Design review of a minibinder against a Sphingobacteriaceae DUF4286 protein

The target is a DUF4286 domain-containing protein from Sphingobacteriaceae.

Target sequence: MPEDYYLSRMILFNITHIISDQKVLAYTEWLKTEYIPLVKAHSLFEEIRLLKILDSPNEGHSFSLQLLANNREDILKFKESLFTILQQKMQGDFYGHLFLFDTLMEYID

Starting binder sequence: MKTKLVKVKSPLDTLVPSRKTGELIKINVPGNGSMFVDKDDTEEEVKKKIYKLLAKDTKITIEEIR

Modelled complex:
Amino acid sequence: MPEDYYLSRMILFNITHIISDQKVLAYTEWLKTEYIPLVKAHSLFEEIRLLKILDSPNEGHSFSLQLLANNREDILKFKESLFTILQQKMQGDFYGHLFLFDTLMEYID
Amino acid sequence: MKTKLVKVKSPLDTLVPSRKTGELIKINVPGNGSMFVDKDDTEEEVKKKIYKLLAKDTKITIEEIR
């Protein structure tokens, strides 16, 4: 086995997006029509999911953007480029309205 | 644009798909929170803006403002 763990050790980078009532429609439209297509075009991830979090205790609208990578190097590339684009959008059009929460995880199964 | 980045440590609920079934499992884990706010917001004003979005009983620690 090429390092018995290598193929079973996929990396999941989850970004939870919590957005105000006022901005949720504009933000989700931008995510779906501009940001996610741009992320897909960079070919860093085996899988990209955008999910609405139901029954969240948060006051804002919560969404999970899940980025499944083969290795941590692809996460680093994302953080240096595409994550910066997200942060610029959040600073520009969504300051005061958008909270991001990220967690990096490794599958161990 | 006169904004600043607030960084926050908080355990927040995260959804993880099960590798076995694909079913989403909610977990509560430490993570990195962030929000841009107005540059001249006080810490109290920053907290008010955060709690407009987060659950009211969420414990947060503000670690960095830049």

All structures and binding changes here come from a computational model's assessment of each variant's interface, and none is measured.

Round 1 changes binder proline 17 to serine and leucine 54 to arginine, and the modelled interface deteriorates sharply. In the starting baseline, Pro17 rests against target Gln66 and its backbone hydrogen bonds to target Tyr107, while Leu54 meets target Phe99. The variant cannot be placed reliably, so the cost of making these side chains polar is only an inference.

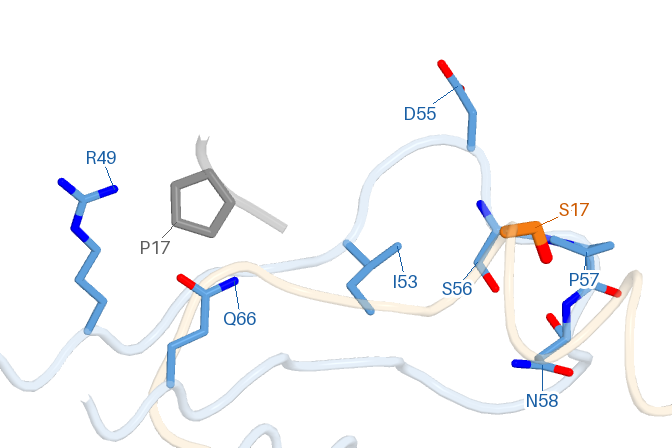
Proline 17 to serine, overlaid on the earlier pose near target Ile53 and Gln66, with the old side chain gray, the new one orange and target residues blue. Only one of the repeated predictions is pictured each time, with dashes for its possible hydrogen bonds; some don't hold up in repeat predictions, and the text doesn't count them.

Round 2 combines leucine 15 to methionine, phenylalanine 36 to leucine and leucine 54 to histidine, giving a poorer predicted binder. Met15 loses target Ile53, Leu36 no longer packs against target Met90 and Tyr95, and His54 trades target Phe99 for Ile18 and Asn58. Each gives up nonpolar packing, so any could contribute.

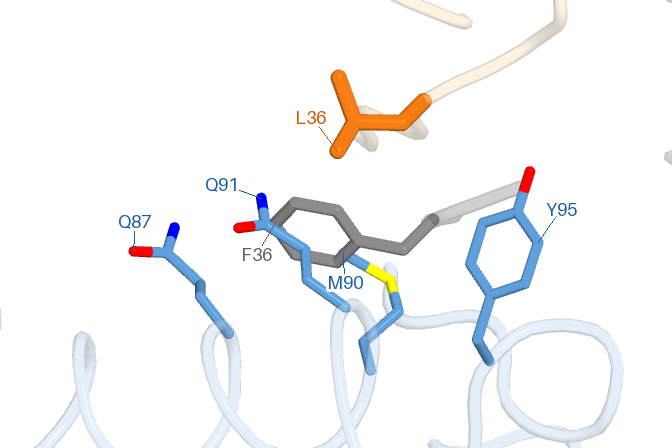
Phenylalanine 36 to leucine, beside target Met90, Gln91 and Tyr95.

With methionine 35 to serine and tyrosine 51 to asparagine, the round 3 variant is predicted to bind much more weakly. Met35 lies across target Gly96, His97 and Leu98, whereas serine hydrogen bonds to the Leu98 backbone and touches target Phe99. Binder position 51 only grazes the target either way, making the lost methionine the likelier cause.

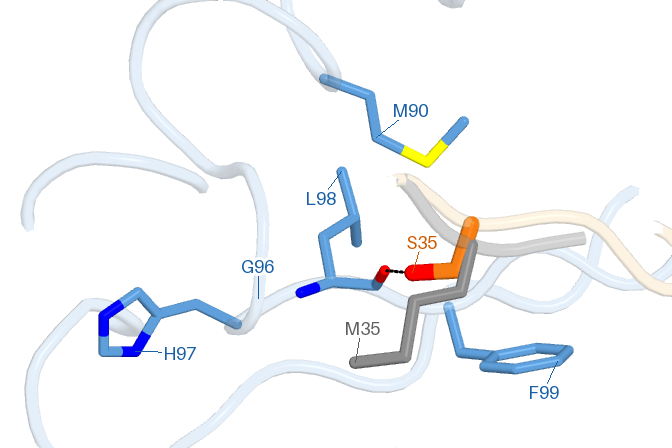
Methionine 35 to serine, with target Gly96, His97, Leu98 and Phe99.

Round 4 tries leucine 15 to histidine, valine 37 to alanine and leucine 54 to valine, and the modelled interface deteriorates. His15 still meets target Ile53 but loses the backbone hydrogen bond to target Gln66, which may matter. Ala37 gives up only glancing contacts, and Val54 stays against target Phe99.

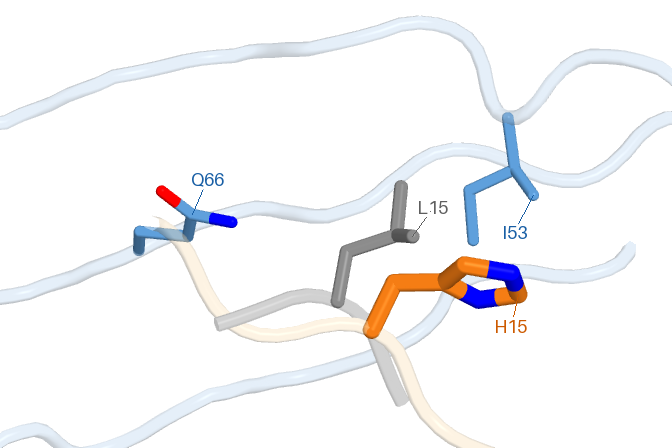
Leucine 15 to histidine, near target Ile53 and Gln66.

In round 5, glycine 33 to leucine and leucine 53 to serine yield a far poorer predicted binder. Baseline Leu53 nestles among target Ile18, Ile19, Ser20 and Leu98, and Gly33 skims target Phe99 to Phe101. Serine may underfill the first site, or leucine crowd the second, but there is no dependable pose to check.

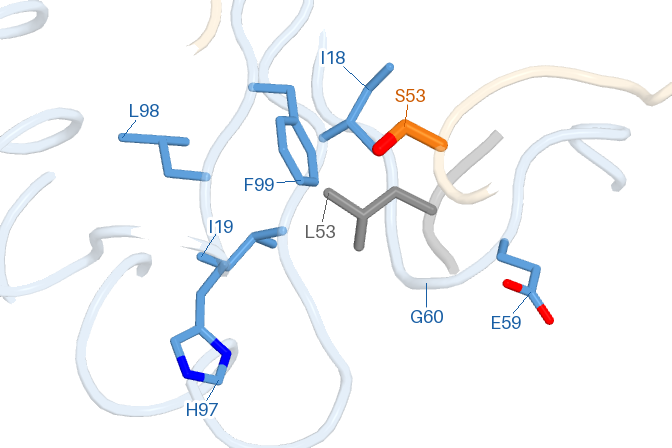
Leucine 53 to serine, with target Ile18, Ile19 and Leu98.

Round 6 changes serine 10 to alanine and phenylalanine 36 to tryptophan. The modelled interface improves, and both substitutions enter the baseline. Trp36 keeps the packing against target Met90, Gln91 and Tyr95 and adds hydrogen bonding to target Gln87, as does binder Ser34. Binder position 10 remains marginal, so the larger ring with its NH donor is the probable, though not isolated, source of the gain.

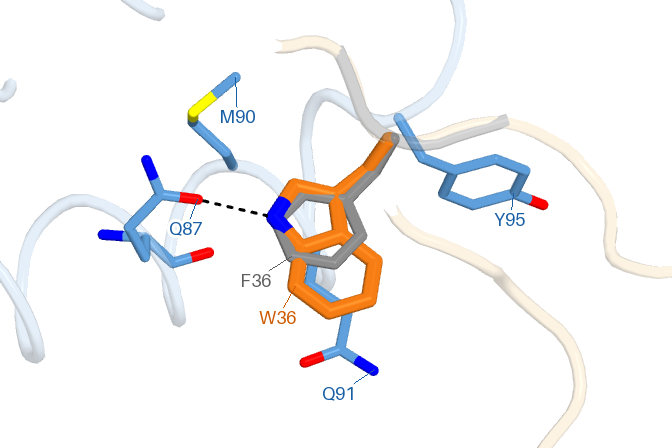
Phenylalanine 36 to tryptophan, among target Gln87, Met90, Gln91 and Tyr95.

Round 7, valine 37 to tryptophan with lysine 52 to arginine, produces a much poorer predicted binder. Trp37 presses on target Gly96, which valine only brushed, and Arg52 is as peripheral as the lysine. Binder Ser34 and Trp36 both lose hydrogen bonding to target Gln87, suggesting that the added bulk disturbs its neighbours.

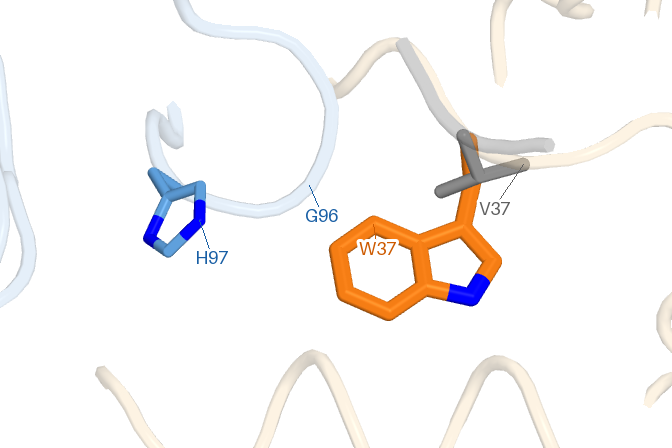
Valine 37 to tryptophan, next to target Gly96 and His97.

Round 8 pairs lysine 26 to isoleucine with tryptophan 36 to phenylalanine, and the variant is predicted to bind more weakly. Ile26 cannot make lysine's hydrogen bond to the backbone of target Leu54. Phe36 retains the packing but not the hydrogen bonding to target Gln87, consistent with a preference for tryptophan.

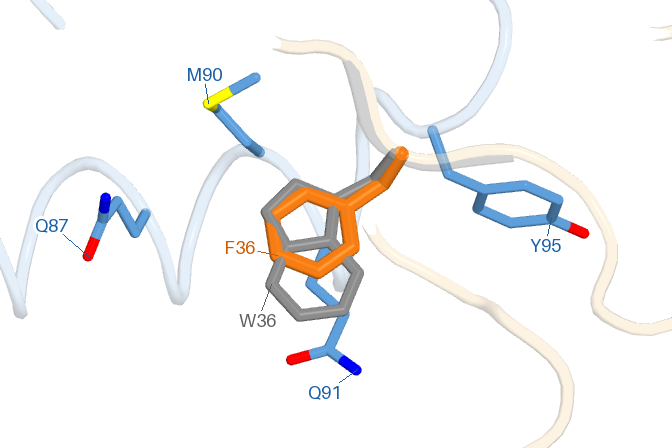
Tryptophan 36 to phenylalanine, facing target Gln87, Met90 and Tyr95.

After aspartate 38 to asparagine and leucine 54 to phenylalanine in round 9, the modelled interface deteriorates greatly. Asn38 largely withdraws from target Tyr95. Phe54 keeps target Phe99 and reaches Ile18, but binder Leu53 loses target Ile19 and Leu98, so the ring may gain contact at its neighbour's expense.

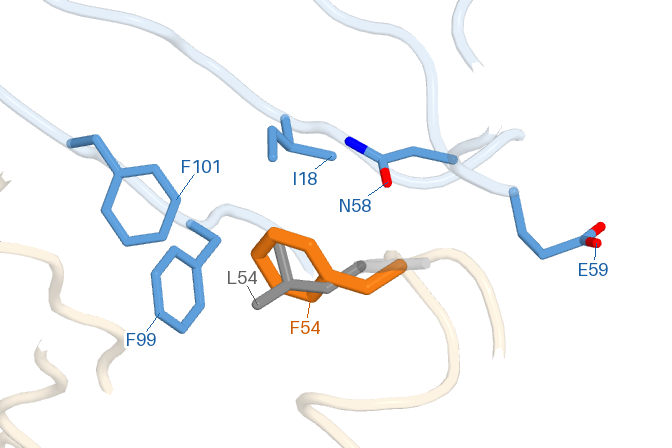
Leucine 54 to phenylalanine, near target Ile18 and Phe99.

Round 10 brings isoleucine 25 to lysine, valine 46 to alanine and tyrosine 51 to histidine. This is a better predicted binder and becomes the baseline. None of the new residues touches the target consistently, and elsewhere contacts are only lost, so they do not explain the gain.

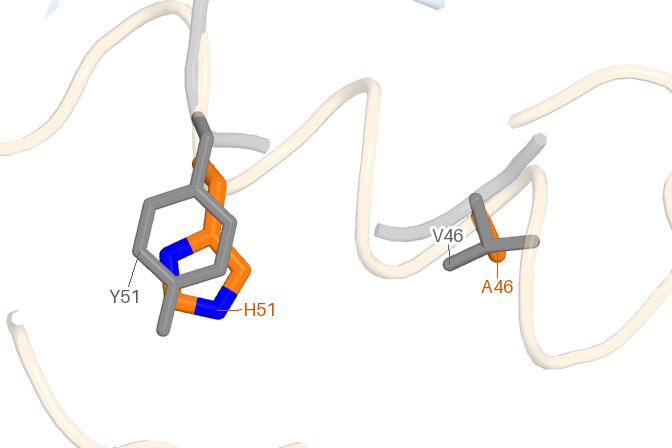
Tyrosine 51 to histidine and valine 46 to alanine, with no target residue close enough to draw.

The round 11 variant carries arginine 19 to glutamine, leucine 24 to lysine and leucine 53 to isoleucine, and is predicted to bind far more weakly. Gln19 stays on target Tyr107, but Lys24 leaves target Leu51 and Ile53 loses target Ser20. A charge beside a nonpolar residue, or isoleucine's branching close to the backbone, could be responsible.

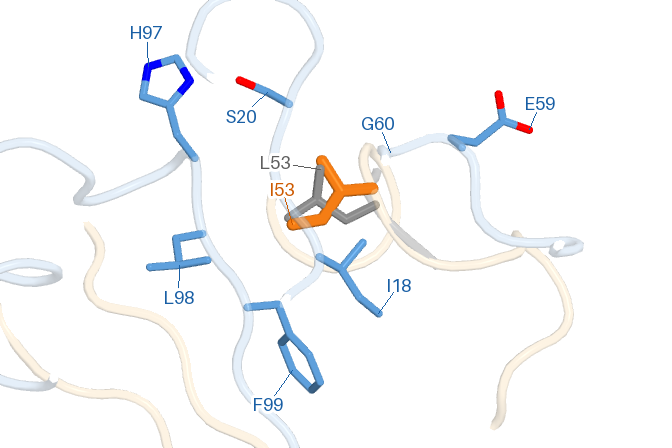
Leucine 53 to isoleucine, among target Ile18, Ser20, Leu98 and Phe99.

Round 12 introduces aspartate 13 to proline, isoleucine 27 to glutamate and isoleucine 50 to methionine. The modelled interface deteriorates. Pro13 gains target Pro57, Glu27 loses a faint contact with target Met105, and Met50 remains on target Phe99. Losses elsewhere, including the backbone bond from binder Trp36 to target Gly96, may outweigh the new contacts.

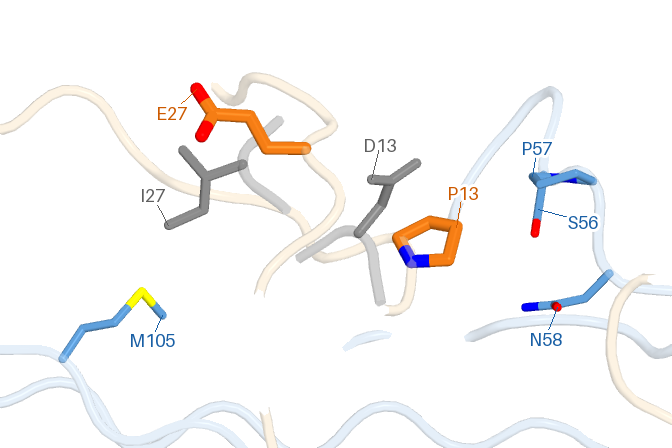
Aspartate 13 to proline and isoleucine 27 to glutamate, with target Pro57 and Met105.

Round 13 changes lysine 26 to leucine and valine 29 to leucine. The design is predicted to bind more tightly, and both substitutions carry forward. Leu26 settles against target Ile53, where lysine had no lasting contact, and Leu29 keeps target Thr103. Binder Leu15 also gains target Leu51 and Ser64, suggesting a more continuous nonpolar patch.

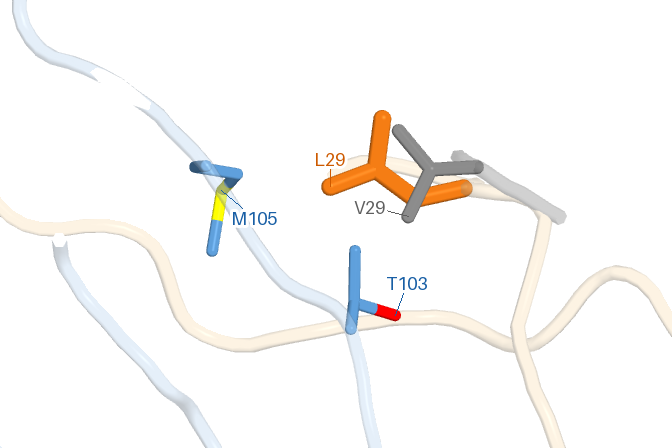
Valine 29 to leucine, beside target Thr103 and Met105.

In round 14, lysine 20 to serine and leucine 24 to phenylalanine leave predicted binding essentially unchanged, and the baseline stands. Ser20 sheds a slight contact with target Asp109. Phe24 engages target Leu51 more fully, but binder Leu12 loses target Phe99, so the effects may cancel.

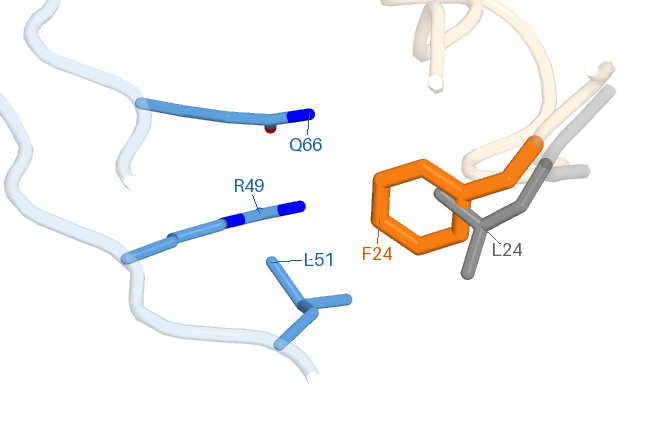
Leucine 24 to phenylalanine, near target Arg49, Leu51 and Gln66.

Round 15 combines leucine 26 to lysine, isoleucine 50 to leucine and alanine 55 to serine, making a far poorer predicted binder. Lys26 exchanges packing on target Ile53 for a hydrogen bond to the target's Asp55 backbone. Leu50 keeps target Phe99, but Ser55 loosens from target Pro57 and Asn58, and binder Leu15 loses target Leu51 and Gln66. The damage may therefore be shared among sites.

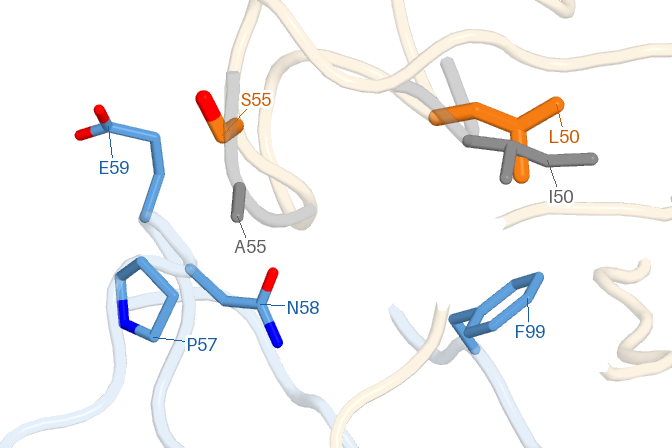
Alanine 55 to serine and isoleucine 50 to leucine, with target Pro57, Asn58 and Phe99.

With threonine 14 to isoleucine and leucine 26 to lysine, the round 16 variant is predicted to bind more weakly. Binder position 14 shifts from target Asn14 to Thr103. Lys26 again gives up target Ile53, and binder Leu15 again loses target Leu51 and Gln66, which suggests that Leu26 helps seat Leu15.

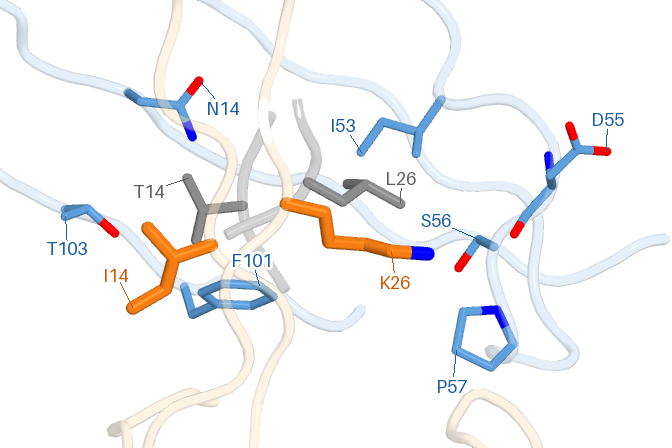
Leucine 26 to lysine and threonine 14 to isoleucine, with target Asn14, Ile53 and Thr103.

The best design overall comes from round 13 and is predicted to bind far more tightly than the start, with a confidently modelled interface. It carries Ala10, Lys25, Leu26, Leu29, Trp36, Ala46 and His51.

Final binder sequence: MKTKLVKVKAPLDTLVPSRKTGELKLINLPGNGSMWVDKDDTEEEAKKKIHKLLAKDTKITIEEIR

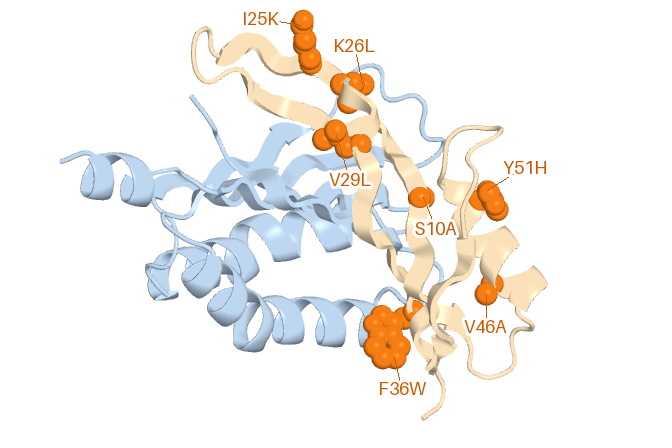
The final complex, with the target pale blue, the binder pale orange and side chains that differ from the start as orange spheres.

The predictions favor a binder whose second strand pairs its backbone, at Asn32, Ser34 and Trp36, with target Asp102, Leu100 and Gly96. On that strand they prefer tryptophan at 36, combining aromatic packing with hydrogen bonding to target Gln87, and a long nonpolar methionine at 35. They also favor leucines at binder positions 15 and 26 around target Ile53, at 29 against target Thr103, at 53 between target Ile18 and Leu98, and at 54 on target Phe99. Proline at 17 by target Gln66 and a small alanine at 55 by target Pro57 complete the preferred set.

Because no substitution is tested alone, these preferences are inferences. With that caution, the predictions argue against polar or charged replacements at the binder's nonpolar contacts, added bulk at binder positions 33 and 37, and even nonpolar changes of shape at binder Leu15, Leu53 and Leu54.